# Nanobody mutations against a helix-hairpin-helix domain-containing protein

The target is a helix-hairpin-helix domain-containing protein from Ectothiorhodospiraceae.

Target sequence: MITELGRSAWKGLACVLLLALTTTMAQAQDATVDINTASADELAQIIIGVGIKKAQAIVEWREQNGSFSSIDELVQVKGIGIKTVDKNRDRLRASPSSADDANTEASSGTSN

Starting nanobody, numbered sequentially along the chain: QVQLQESGGGLVQAGGSLRVSCAASGRPLSSYVVAWFRQAPGKEREFLAAMLIGGKTKYGDSVRGRFTISRDYAKNSVDLQLDGLRPEDTAVYYCAAALHIFRYDDEEDYDYWGQGTQVTVSS

Backbone model:
């Protein structure tokens, strides 16, 4: 009787601890945002120092100029400087997109 | 802040090649979006090519496959190789730079301009 209750309670505590550890590890991982796919609202929520107007500028920039190849390319968006990028490096991704960057592939030609 | 100087223009026969160079003083061009434009007599200024921050390149449709933009870190320059030149390519070629752009092909987005270098293509 007591052994059965102790075993069940102990197994329940171990499961809760394992779930708590995985939840803590997930919360400890940086929230990241993909600058090539995220909405302006998501960008504004995640990127420190970027409000909705600057987030809209990021979205408009990639629509006009093609996807970003790295997070460093954000510095070319008006209102975003290197200090903002540096603050957010662990929050940012730039997923590759080859579909709309035909200009880039042509530039790898054989000129001097 | 940054000062741009174009060089490498001149007279060339049709079908020939030239290399125009945009050298900077003051700051490294790798921190800027750098673009090449040209203006022929009586025409609007035309976008040719851009080197984005991070090294991505963009080309205007009229010059794709003939012109190649590249960077020389040692010379702090962004160069444009002009191949298969035609009389219609005769223009003043301008280098431009900006820390920030809205559109890479919009001349109004560029803050710093060189004086231009003349390219003349004879038939």

All structures and binding changes described here come from computational prediction, not measurement.

## Round 1: R103L

R103L: predicted binding deteriorates relative to the parent sequence, here the starting nanobody. The binder's R103, in CDR3, lies against the target's helical Q64 and hydrogen-bonds to it. Leucine cannot make that side-chain bond, which may explain the loss, although the variant's placement is too uncertain to tell. R103 stays.

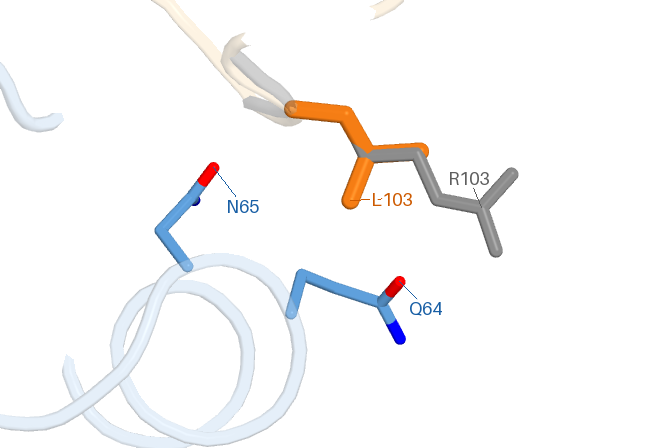
R103L laid onto the parent's pose near Q64 and N65, with the old side chain gray, the new one orange and target residues blue. Only one of the repeated predictions is pictured each time, with dashes for its possible hydrogen bonds; the text goes by what most predictions agree on, which may be fewer bonds.

## Round 2: L52F

L52F presumably makes the binder superior to the parent sequence. In CDR2, leucine touches only the target's W61, whereas phenylalanine also reaches N65 and Q76. The broader ring probably fills this space better, outweighing a few contacts lost by the binder's K56, K58 and F102. Its K56 also gains a bond to the target's N65 backbone. L52F is carried forward.

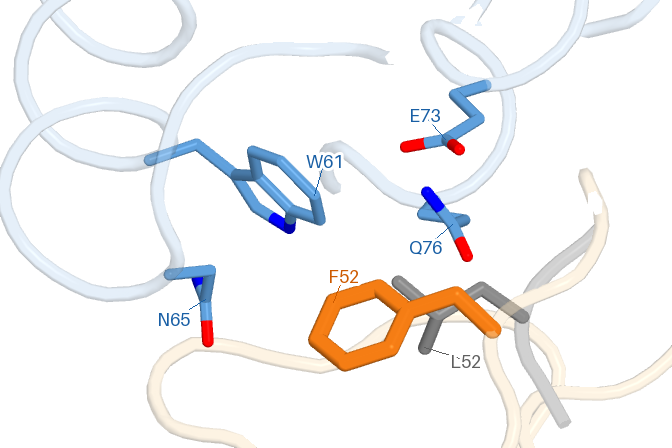
L52F with the target's W61, N65, E73 and Q76.

## Round 3: I53V

The binder with I53V is predicted to match the parent sequence. This CDR2 residue rests against the target's Q76 and hydrogen-bonds to it through its own backbone. Valine preserves both interactions and also touches the target's V75, so isoleucine's extra carbon seems dispensable. With no clear gain, I53 stays.

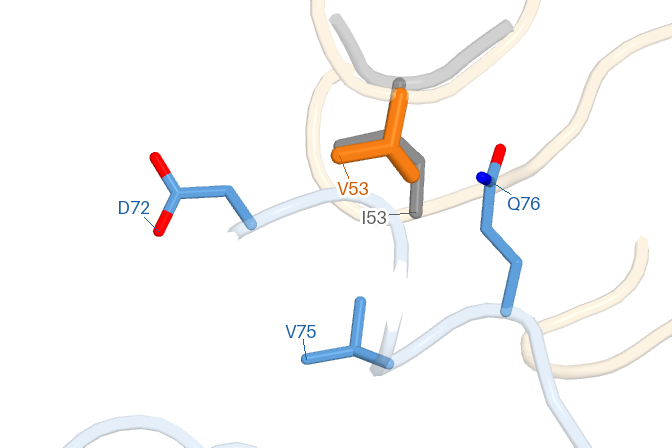
I53V with the target's D72, V75 and Q76.

## Round 4: I101G

With I101G, the complex is expected to form far less readily. The binder's I101, in CDR3, leans on the target's W61, and its backbone hydrogen-bonds to both W61 and the Q76 backbone. The glycine variant has no reliable placement. Removing the side chain probably costs hydrophobic contact and loosens the backbone that makes those bonds. I101 is kept.

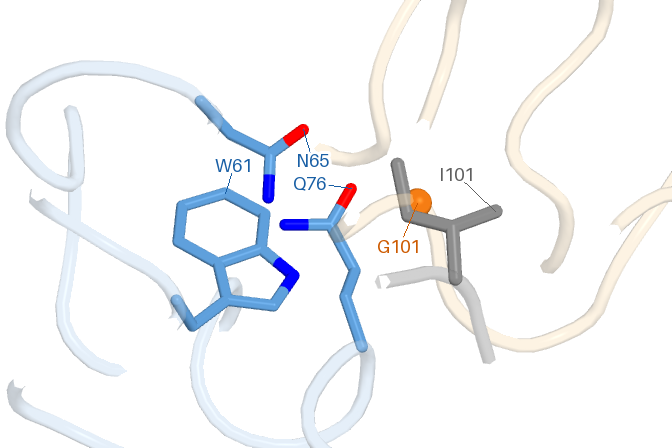
I101G laid onto the parent's pose near the target's W61, N65 and Q76.

## Round 5: F52G+H100Y

F52G+H100Y: modelled binding falls sharply, and the complex can no longer be placed with confidence. Glycine removes the ring that meets the target's W61, N65 and Q76. In CDR3, tyrosine replaces a histidine that bonds to the target's V75 backbone and touches K78. Either mutation could be responsible, and both are dropped.

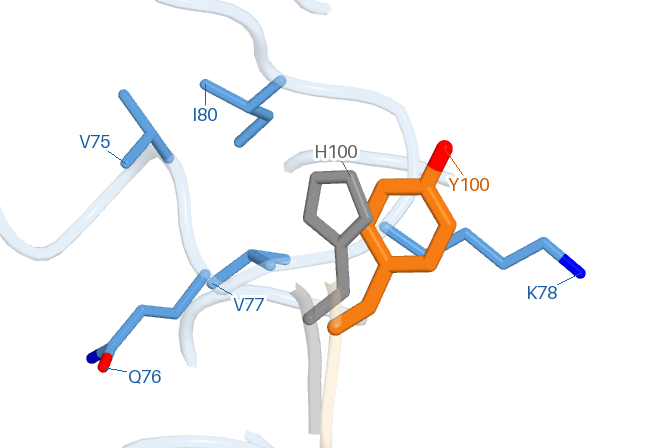
H100Y with the target's V75, Q76, V77, K78 and I80.

## Round 6: K56R

K56R presumably makes the binder far superior to the parent sequence. The CDR2 lysine hydrogen-bonds to the target's loop backbone at N65, G66 and S67. Arginine keeps the N65 and S67 bonds, lies against S69 and adds a salt bridge to the helical E73. Its broad, charged tip offers several hydrogen-bond donors, which likely lets it hold loop and helix together. K56R joins the parent sequence.

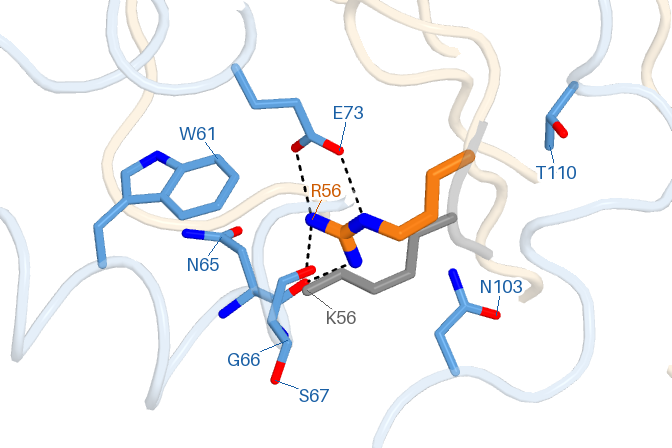
K56R with target residues including N65, G66, S67 and E73.

## Round 7: I53P

The binder with I53P is predicted to underperform the parent sequence badly, and its position on the target is unresolved. Proline lacks an amide hydrogen and restricts backbone shape, so it may disrupt the backbone bond that the binder's I53 makes with the target's Q76. I53 is retained.

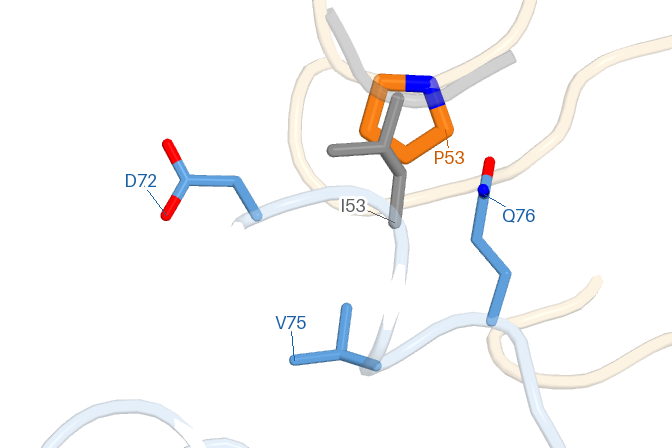
I53P laid onto the parent's pose near the target's D72, V75 and Q76.

## Round 8: R56Q

With R56Q, the modelled complex forms less readily. Glutamine still touches the target's S69, but a neutral hydrogen bond to E73 replaces the salt bridge, and the bonds to the N65 and S67 backbone disappear. The binder's K58 picks up the N65 backbone, apparently without making up for the lost charge and reach. R56 stays.

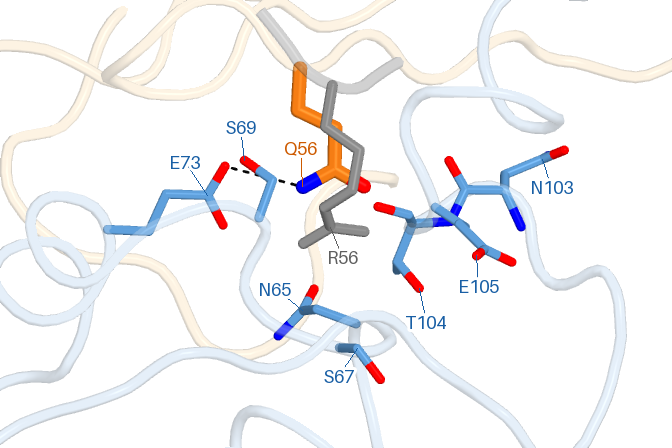
R56Q with target residues including N65, S67, S69 and E73.

## Round 9: R56Y

R56Y: predicted binding deteriorates greatly, leaving no dependable arrangement to inspect. A rigid, uncharged tyrosine cannot form a salt bridge with the target's E73, and is probably ill-suited to bonding with several loop backbone groups at once. The parent sequence keeps its arginine.

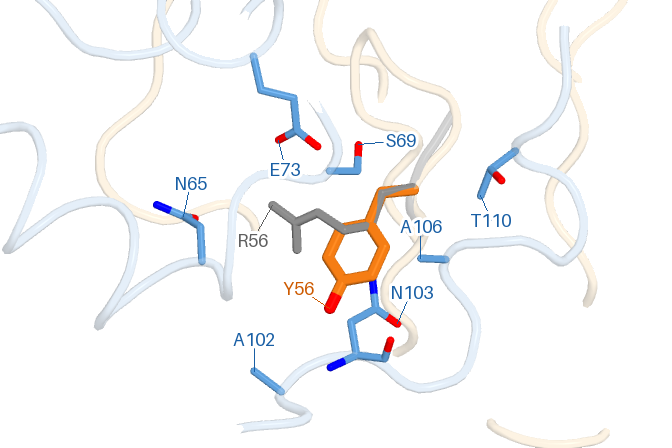
R56Y laid onto the parent's pose near target residues including N65, S69 and E73.

## Round 10: F52Y+T57Y

F52Y+T57Y presumably makes the binder far inferior to the parent sequence. The binder's Y52 keeps phenylalanine's contacts and adds a hydrogen bond to the target's N65. Also in CDR2, T57 only grazes the target's N103 and E105, while Y57 settles against E105 and A106. Meanwhile, the binder's I101 loses its packing against the target's W61. These contacts do not readily explain so large a drop, and neither mutation is kept.

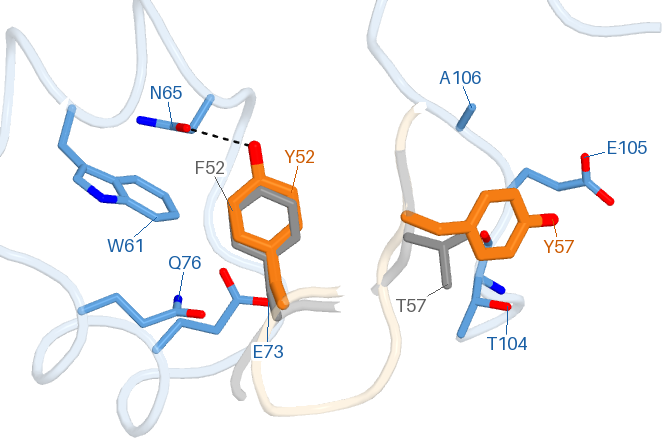
F52Y+T57Y with target residues including W61, N65, Q76, E105 and A106.

## Round 11: G54S

The binder with G54S is expected to bind about as well as the parent sequence. The CDR2 glycine has no consistent partner, whereas serine hydrogen-bonds to the target's S69 and E73. The binder's I53 also reaches E73, but its I101 loses packing against the target's W61. Gains and losses may cancel, and G54 stays.

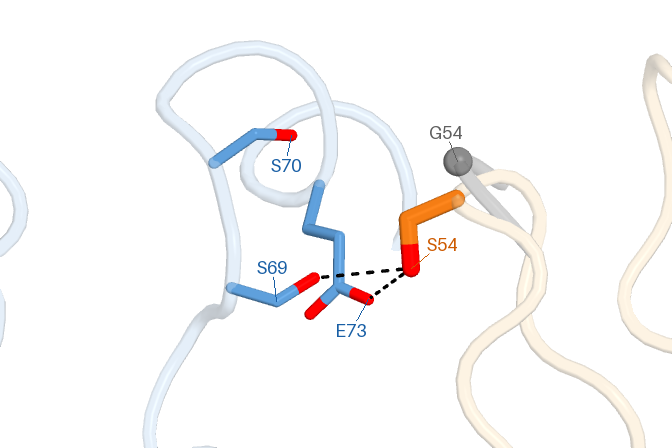
G54S with the target's S69, S70 and E73.

## Round 12: V33Q

With V33Q, the complex is predicted to form less readily. The binder's V33, in CDR1, sits against the target's Q76. Glutamine makes a hydrogen bond there instead, and the binder's F52 loses its own contact with Q76. Close nonpolar packing seems to be worth more here than the new polar bond, so V33 remains.

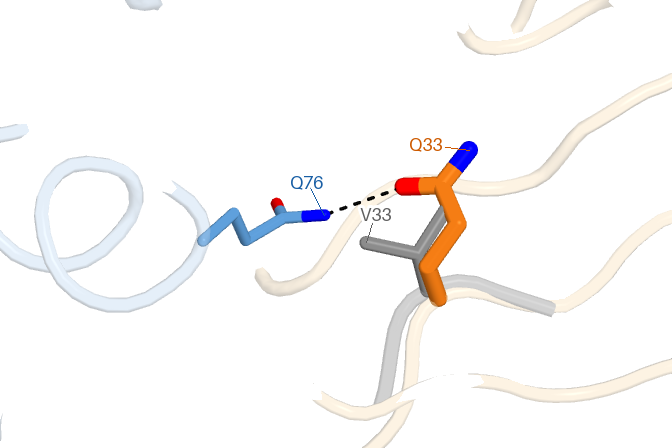
V33Q with the target's Q76.

## Round 13: F52I

F52I: computed binding drops steeply, and the binder's placement becomes unreliable. Isoleucine is hydrophobic too, but it is shorter and branches next to the backbone. It probably cannot span the target's W61, N65 and Q76 as the flat ring does. F52 stays.

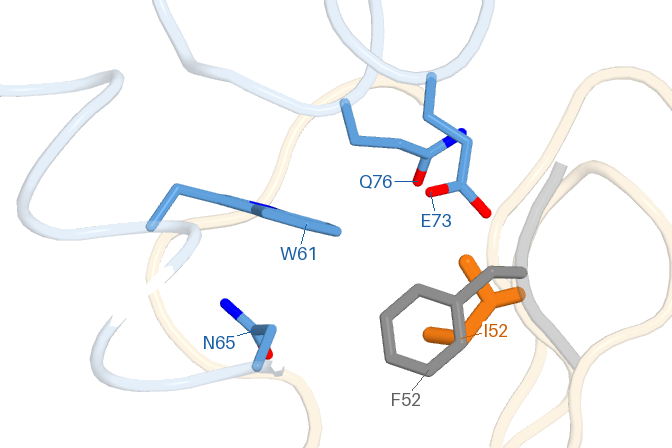
F52I with the target's W61, N65, E73 and Q76.

## Round 14: I53L

I53L presumably makes the binder far inferior to the parent sequence. Leucine keeps both the packing and the backbone hydrogen bond with the target's Q76, so the contacts offer no explanation. Shape may matter: isoleucine and the tolerated valine both branch at the first side-chain carbon, the beta carbon, while leucine branches farther out. I53 is kept.

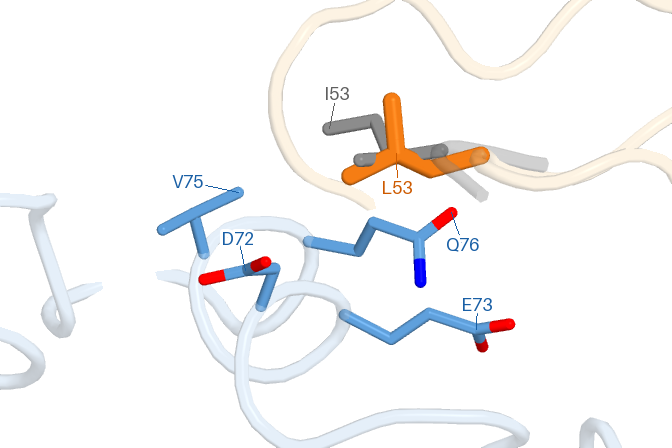
I53L with the target's D72, E73, V75 and Q76.

## Round 15: G54L+L99M

The binder with G54L+L99M is predicted to underperform the parent sequence. Leucine at 54 meets the target's E73, while CDR3 position 99 only brushes the target's V75 and Q76 with either side chain. The binder also shifts on the target. Nonpolar bulk beside a charged glutamate could be unfavorable, but the two mutations cannot be separated. Both are discarded.

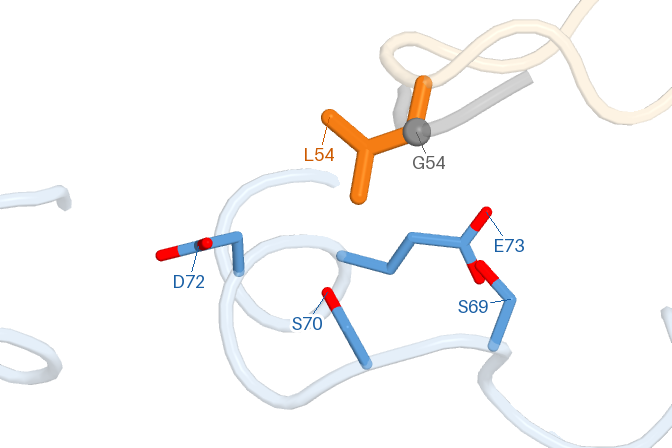
G54L with the target's S69, S70, D72 and E73.

## Round 16: R56N

With R56N, the modelled complex forms much less readily. Asparagine touches and hydrogen-bonds to the target's S69, but loses E73 and the N65 and S67 backbone. The binder shifts, bringing its H100 against the target's Q76. Being shorter than glutamine, asparagine seems unable to keep even a neutral bond to E73, which fits its larger loss. R56 stays.

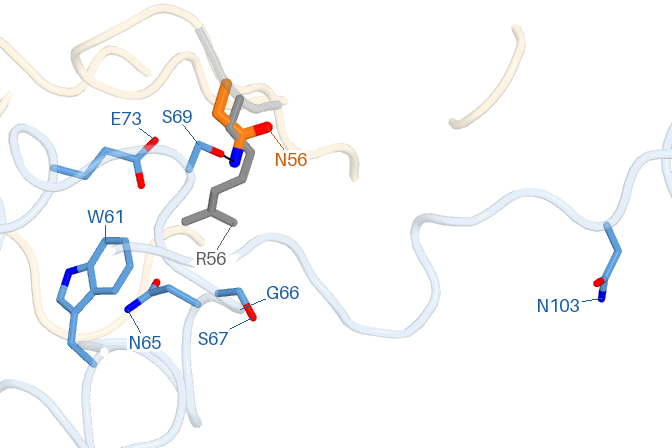
R56N with target residues including N65, S67, S69 and E73.

## Round 17: I53F+G54Y

I53F+G54Y: predicted binding deteriorates severely, with no trustworthy model of the complex. Two large rings replace the isoleucine beside the target's Q76 and a glycine that has no regular contact. Crowding or distortion of CDR2 is plausible, though either mutation might cause it. Neither is carried forward.

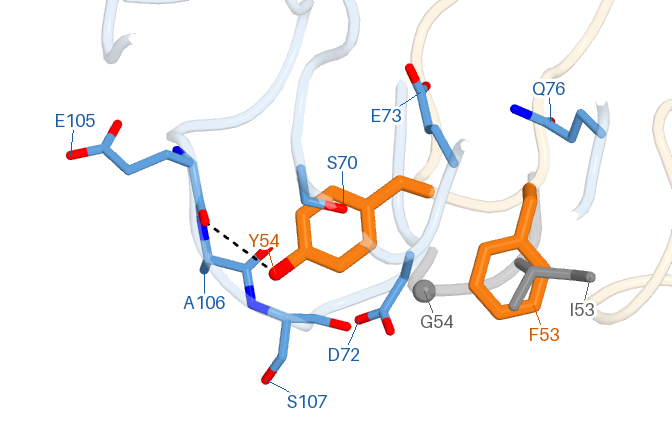
I53F+G54Y with target residues including S70, D72, E73 and Q76.

## Round 18: F52L+Y104H

F52L+Y104H presumably leaves the binder far weaker than the parent sequence. The binder's L52 only skims the target's W61 and Q76. In CDR3, H104 keeps tyrosine's backbone bond to the target's N65 but trades packing against it for another hydrogen bond. The binder's K58 takes over the N65 backbone bond from R56. Round 2 suggests that losing phenylalanine contributes, while histidine's share is unknown. The parent sequence is unchanged.

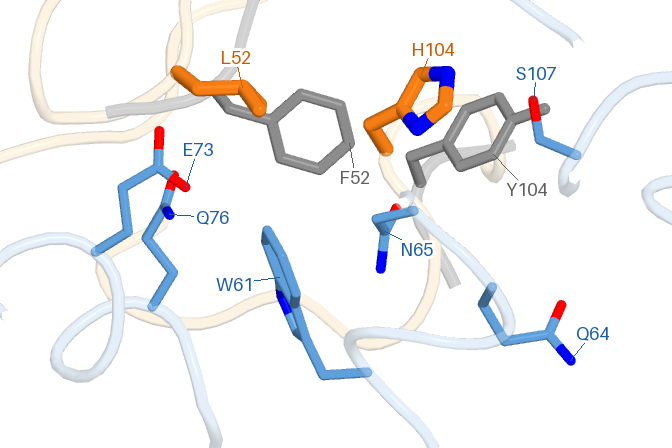
F52L+Y104H with target residues including W61, Q64, N65 and Q76.

## Round 19: M51W+H100W

The binder with M51W+H100W is predicted to outbind the parent sequence. The binder's H100 bonds to the target's V75 and V77 backbone and touches V77 and K78. W100 gives up those bonds and rests against Q76 and K78, while the binder's F102 loses contact with the target's Q64. A broad ring may suit the long side chains of Q76 and K78. CDR2 position 51 has no lasting target contact before or after, but could act indirectly, so neither mutation alone earns the credit. Both are carried forward.

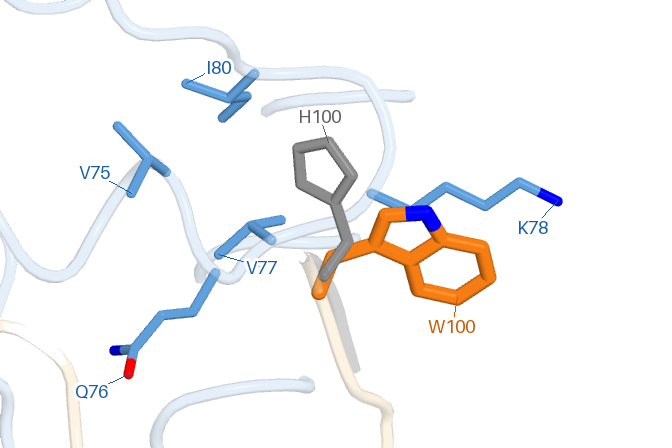
H100W with the target's V75, Q76, V77, K78 and I80.

## The resulting design

The best design carries M51W+L52F+K56R+H100W. It has a confidently modelled interface and is predicted to bind far better than the starting nanobody.

Final sequence: QVQLQESGGGLVQAGGSLRVSCAASGRPLSSYVVAWFRQAPGKEREFLAAWFIGGRTKYGDSVRGRFTISRDYAKNSVDLQLDGLRPEDTAVYYCAAALWIFRYDDEEDYDYWGQGTQVTVSS

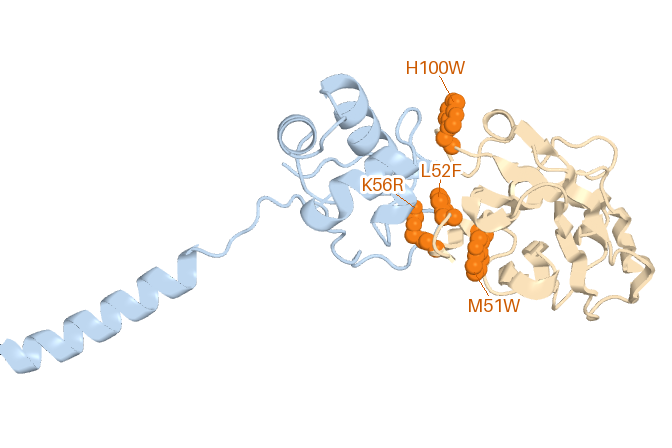
The whole final complex, with the target pale blue, the binder pale orange and side chains that differ from the start as orange spheres.

## What this target wants from a binder

The predictions favor close hydrophobic packing around the target's W61 and Q76. On the binder, that means phenylalanine at 52, isoleucine at 101, valine at 33 and a beta-branched isoleucine or valine at 53. Backbone hydrogen bonds from positions 53 and 101 complete this patch.

At binder position 56, they favor arginine, whose length and charge let it link the target's E73 to the N65 and S67 backbone. The binder's R103 is worth keeping beside the target's Q64, and the backbone of its F102 and Y104 holds N65. Tryptophan at 100, against the target's Q76 and K78, is supported only together with W51.

The predictions argue against neutral replacements at 56, aliphatic residues at 52, proline or leucine at 53, glutamine at 33, glycine at 101 and leucine at 103. Position 54 tolerates glycine or serine, while bulkier residues there fare poorly in the pairs tried. Extra hydrogen bonds do not by themselves ensure better predicted binding, especially when packing against the target's W61 or Q76 is lost.